Interviewer: What is the starting design, and how does it sit on its target?

Designer: It is a nanobody against a clan AA aspartic protease from Candidatus Gottesmanbacteria. Every structure and outcome here is computed, and none is measured.

Interviewer: So we have this target sequence: MIYLSASHHPHAKVHVKFNNTWSTVDCLIDTGFSSGIALPVKYLSLINERAKWRQSFELADGSLVELDVYKLSIRYADKTKIVSAIFSQGKDALLGVEFLDGYSLFLDLKNYKVSLS

And this starting nanobody, numbered sequentially rather than by an antibody scheme: EVQLVESGGGLVQPGGSLRLSCAASGFTSSDYRMAWFRQAPGKEREGVSGIRISDGSTYYADSVKGRFTISSDNAKNTVYLQMNSLRPEDTAVYYCARSRYPSSYHGGYHPIAYWGKGTLVTVSS

Designer: Yes. The binder's CDR3 loop lies along a target strand, with His110 and Ile112 making backbone hydrogen bonds to the strand's Glu58 and Ser56. Binder Tyr109 sits among the target's Phe33, Phe57, Leu59, Leu67, Ile86 and Ser88. The binder's Arg33, Glu44 and Arg45 form salt bridges with target Glu58, Arg54 and Glu66, respectively. This is our first baseline.

Interviewer: What do His110Gly and Ile112Val do to binding?

Designer: Predicted binding becomes much weaker, with no reliable pose. Both positions pair with the target strand, and glycine's flexibility plus valine's smaller surface may loosen that pairing.

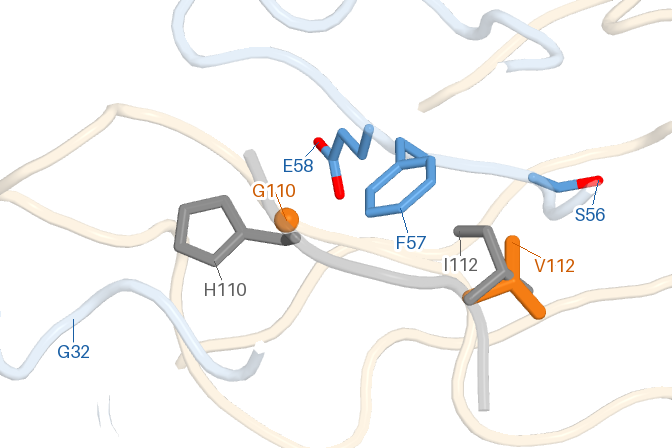
Ile112Val and His110Gly overlaid on the baseline pose near target Ser56, Phe57 and Glu58, with old side chains gray, new ones orange and target residues blue. Dashes in these pictures mark polar contacts in a single prediction; only those that persist from model to model count as bonds in the text.

Interviewer: Consider Tyr59Phe with Gly107Tyr. Do they raise, lower or preserve binding?

Designer: They lower it in the prediction. In CDR2, Phe59 keeps tyrosine's contacts with target Gly62, Ser63 and Leu64. In CDR3, Tyr107 only grazes target Ala60, so its bulk adds little. Binder Ser99 gains a hydrogen bond to target Glu58, and the contacts don't explain the decline.

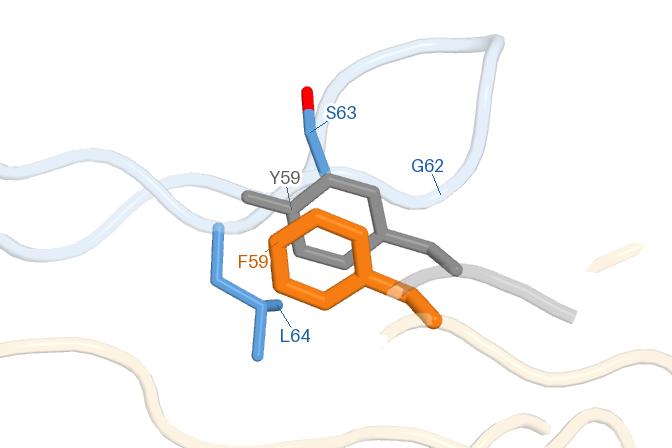
Tyr59Phe beside target Gly62, Ser63 and Leu64.

Interviewer: Are Gly108Pro and His110Val harmful or helpful?

Designer: Very helpful, as modelled, and this becomes the baseline. Position 108 trades a backbone hydrogen bond to target Ala60 for packing against target Phe33 and Leu94. Val110 keeps the backbone bond to target Glu58 and packs against it too. Binder Arg52 also gains a salt bridge to that glutamate and hydrogen bonds to the target backbone at Leu59 and Ala60. Proline stiffens loops and valine favors strands, so either could contribute.

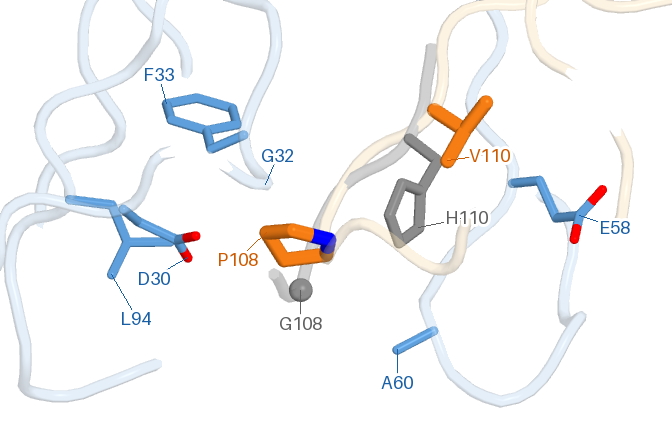
Gly108Pro and His110Val with target Phe33, Glu58, Ala60 and Leu94.

Interviewer: What follows from Arg52Tyr, Pro108Val and Val110Ser?

Designer: Much weaker predicted binding. Tyr52 loses arginine's salt bridge and hydrogen bonds. Val108 gains a backbone bond to target Gly32 but leaves target Leu94, and Ser110 keeps only its backbone bond to target Glu58. The cost may be shared.

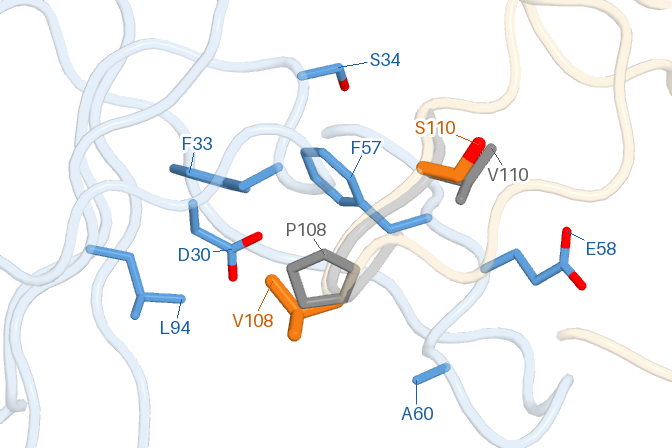
Pro108Val and Val110Ser near target Phe33, Glu58 and Leu94.

Interviewer: Where do Tyr59Arg and Val110Lys take binding?

Designer: Down, the prediction says. Arg59 gains a salt bridge to target Asp61 and a hydrogen bond to target Ser63, but gives up target Leu64. Lys110 keeps valine's contacts, while binder Arg52 loses its bonds to the target, perhaps through crowding of positive charges. A new salt bridge need not mean a net gain.

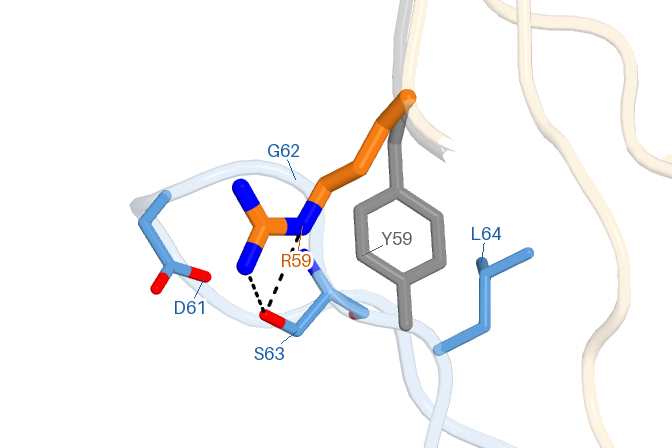
Tyr59Arg beside target Asp61, Ser63 and Leu64.

Interviewer: Do Arg100Lys and Tyr109Phe help or harm the complex?

Designer: They are predicted to help, and both join the baseline. CDR3 position 100 has no lasting target contact either way. Phe109 keeps tyrosine's hydrophobic neighbors and also packs against target Ser88. Such an oily pocket may prefer a ring without a hydroxyl, though this design doesn't separate the changes.

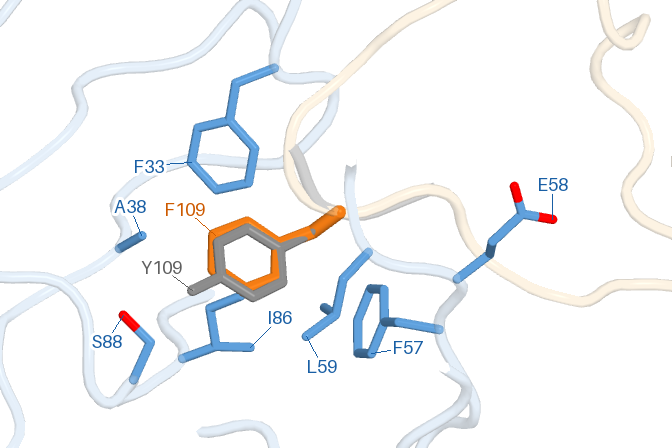
Tyr109Phe among target Phe33, Phe57, Leu59, Ile86 and Ser88.

Interviewer: What is the consequence of Ser99Thr, Ile112Phe and Ala113Asp?

Designer: Essentially none for predicted binding, so the baseline stays. Phe112 keeps isoleucine's hydrogen bonds to target Gln55 and Ser56 and extends its packing to target Glu58 and Leu64. CDR3 positions 99 and 113 make no steady target contact, before or after.

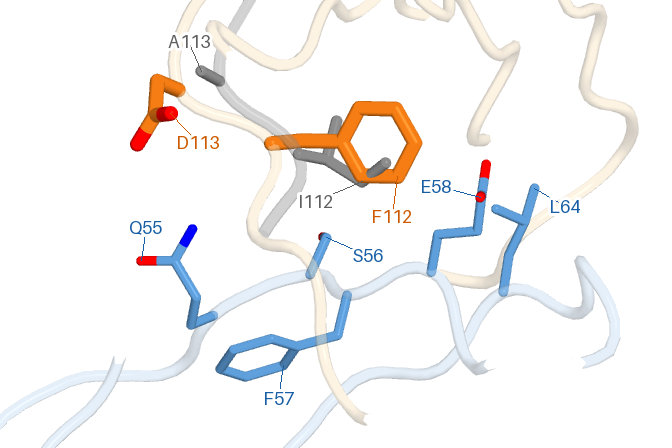
Ile112Phe and Ala113Asp, with target Gln55 through Glu58 and Leu64.

Interviewer: Take just Ser99Thr and Ala113Asp. Does binding rise, fall or hold?

Designer: It roughly holds in the model, and neither is kept. Again, neither position engages the target. The comparison also suggests that Phe112's extra packing brings no clear gain alongside this pair.

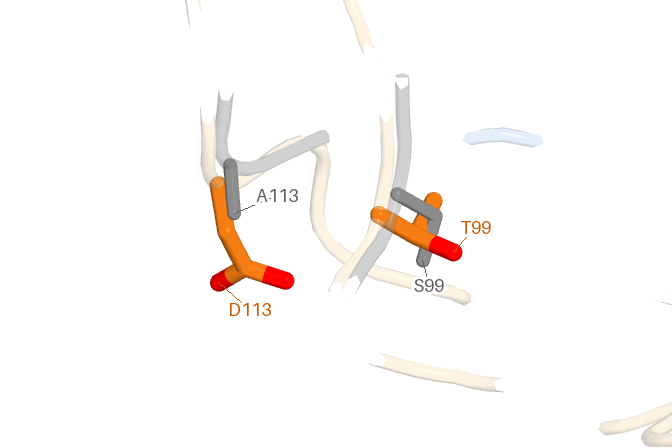
Ala113Asp and Ser99Thr, with no target residue close enough to draw.

Interviewer: Are Ser29Leu, Ser99Thr and Ile112Phe good or bad for the complex?

Designer: Good, by prediction, and all three enter the baseline. Phe112 again reaches target Glu58 and Leu64. Binder Tyr105 gains a hydrogen bond to the backbone of target Ser34, and binder Pro111 meets target Gln55. Neither Thr99 nor CDR1's Leu29 has steady target contact. Having Leu29, or lacking Asp113, distinguishes this from the earlier Phe112 design, and direct contacts don't explain why that matters.

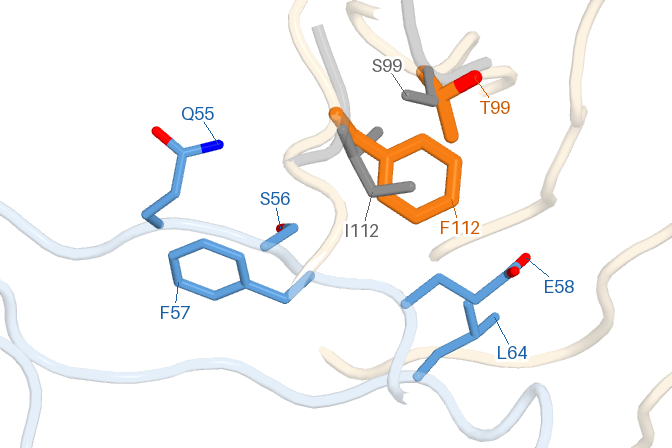
Ile112Phe and Ser99Thr, with target Ser56, Phe57, Glu58 and Leu64.

Interviewer: How does binding respond to Val110Ala and Pro111Gly?

Designer: It is predicted to weaken sharply, and no convincing pose emerges. In the baseline, Val110 pairs with target Glu58 and Pro111 rests on target Gln55 and Phe57. Smaller, more flexible residues probably hold that strand-like shape poorly.

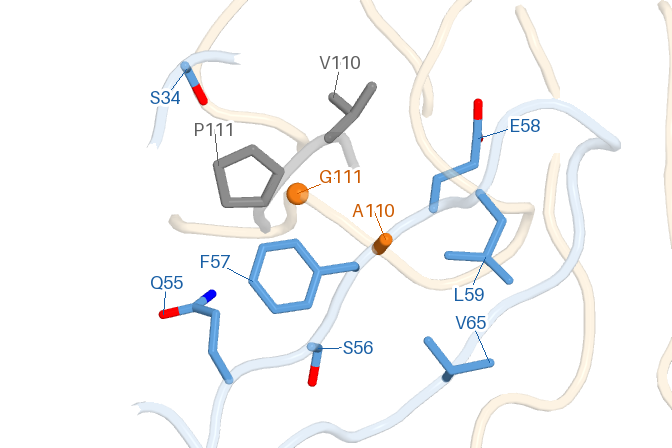
Val110Ala and Pro111Gly overlaid on the baseline pose along target Gln55 through Leu59.

Interviewer: Consider Tyr59His, Tyr101Leu and Pro111His. Which way does binding go?

Designer: Far down, as computed. His59 loses target Leu64, and CDR3 position 101 shifts from target Ser34 to Gly32. His111 keeps proline's partners, but binder Tyr105 loses its hydrogen bonds to the target backbone and binder Pro108 leaves target Phe33. The loop seems to settle differently, and binder Phe109's added contacts with target Ala38 and Leu94 don't compensate.

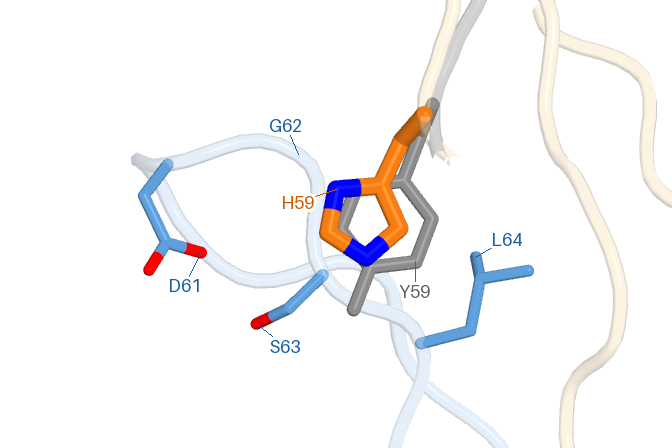
Tyr59His beside target Asp61 through Leu64.

Interviewer: Do Phe109Ala, Val110Ile and Pro111Ser help or hurt?

Designer: They hurt predicted binding greatly. Ala109 touches only target Phe57, leaving the pocket largely empty, which is the likeliest cause. Ile110 and Ser111 keep their predecessors' contacts, though binder Tyr105 and Phe112 lose hydrogen bonds.

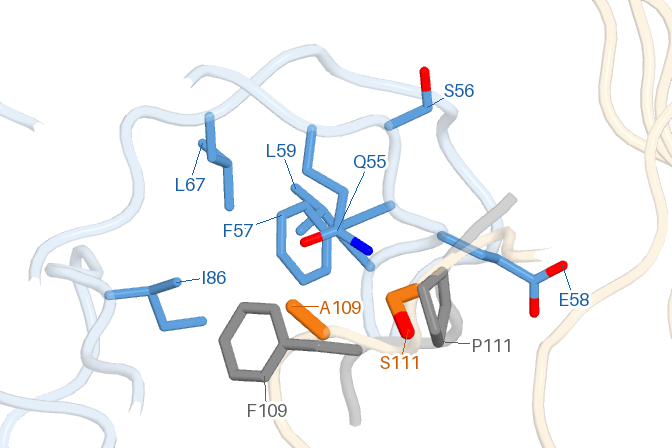
Phe109Ala and Pro111Ser near target Phe57, Leu59, Leu67 and Ile86.

Interviewer: What effect do Pro108Ala and Phe112Thr have?

Designer: Modelled binding becomes much weaker. Ala108 merely brushes the target, where proline packed against its Phe33 and Leu94. Thr112 adds a hydrogen bond to the backbone of target Ser56 but loses target Phe57, Glu58 and Leu64. That bond apparently cannot replace the lost packing.

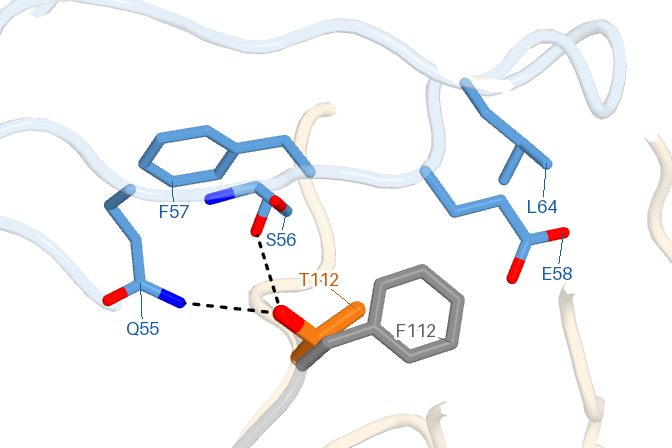
Phe112Thr beside target Ser56, Phe57, Glu58 and Leu64.

Interviewer: Do Tyr105Met, Pro108Ser and Phe109Gln raise, lower or preserve binding?

Designer: They lower it steeply in the prediction. Met105 lacks tyrosine's hydroxyl and loses target Gly32 and Ser34. Ser108 swaps packing for a backbone bond to target Ala60. Gln109 retains only target Phe33, and its polar amide seems a poor match for the pocket.

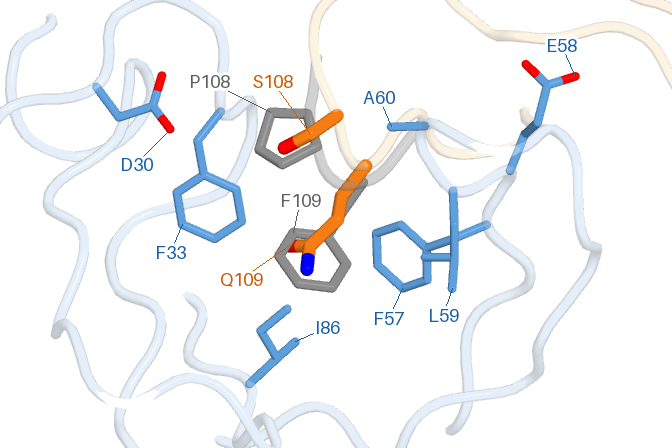
Phe109Gln and Pro108Ser near target Phe33, Phe57, Leu59 and Ala60.

Interviewer: Are Gly107Asn and Phe112Asp helpful or harmful?

Designer: Very harmful to the modelled complex, which has no dependable pose. Asp112 would put a negative charge where the ring packed against target Phe57, Leu64 and the acidic Glu58. Asn107 may also crowd a spot where glycine skims target Gly32 and Ala60.

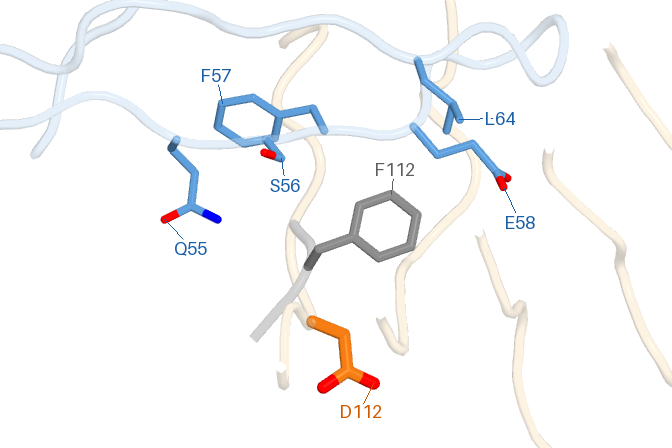
Phe112Asp overlaid on the baseline pose near target Phe57, Glu58 and Leu64.

Interviewer: What happens with Gly107Ser and Phe109Tyr?

Designer: Predicted binding becomes weaker, despite new hydrogen bonds from Ser107 to the backbone of target Gly32 and from Tyr109 to target Ser88. The ring keeps its packing. Burying hydroxyls may cost more than those bonds repay, or the loop may need glycine's freedom.

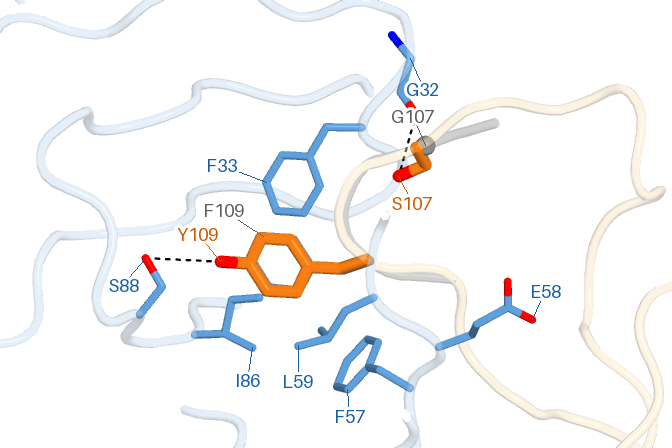
Phe109Tyr and Gly107Ser near target Gly32, Phe33 and Ser88.

Interviewer: Consider Gly50Tyr with Phe109His. Is binding raised, lowered or preserved?

Designer: Greatly lowered, by prediction, with no trustworthy pose. CDR2's Gly50 lies close to target Leu64, so tyrosine may not fit. His109 offers the pocket a smaller, more polar ring than phenylalanine. Either could be responsible.

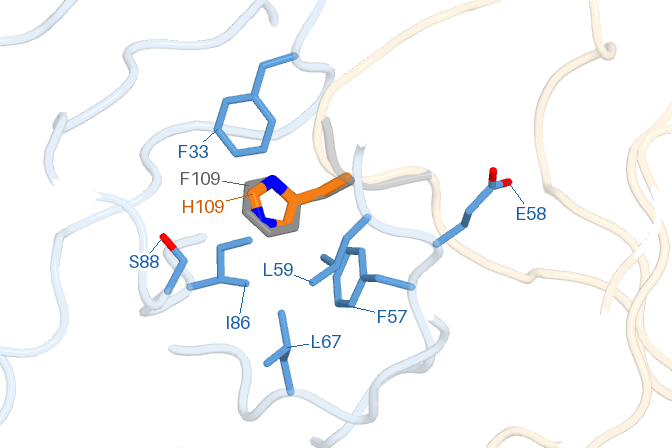
Phe109His overlaid on the baseline pose among target Phe33, Phe57, Leu59, Leu67 and Ile86.

Interviewer: Which design comes out best overall?

Designer: The one carrying Ser29Leu, Ser99Thr, Arg100Lys, Gly108Pro, Tyr109Phe, His110Val and Ile112Phe. Its predicted binding is far better than the start's, and its interface is confidently modelled.

Its sequence is: EVQLVESGGGLVQPGGSLRLSCAASGFTLSDYRMAWFRQAPGKEREGVSGIRISDGSTYYADSVKGRFTISSDNAKNTVYLQMNSLRPEDTAVYYCARTKYPSSYHGPFVPFAYWGKGTLVTVSS

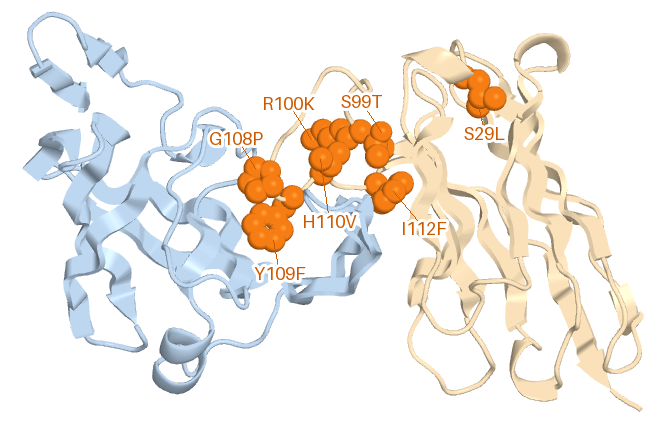
The whole final complex, with the target pale blue, the binder pale orange and side chains that differ from the start as orange spheres.

Interviewer: So what does this target want from a binder?

Designer: The predictions favor a firm CDR3 paired with the target strand from Gln55 to Glu58. On the binder, that means proline at 108 against target Phe33 and Leu94, phenylalanine at 109 in the hydrophobic pocket, valine and proline at 110 and 111, and a sizeable hydrophobic side chain at 112. Around this core, binder Tyr105 bonds to the target backbone, binder Tyr59 covers target Leu64, and binder Arg33, Glu44 and Arg45 keep their salt bridges.

Since the changes come in groups, individual preferences are inferences. Still, the predictions argue against small or polar residues at binder positions 109 and 112, extra flexibility from 108 to 111, replacing the glycines at 50 and 107, and trading hydrophobic packing for a new hydrogen bond or salt bridge.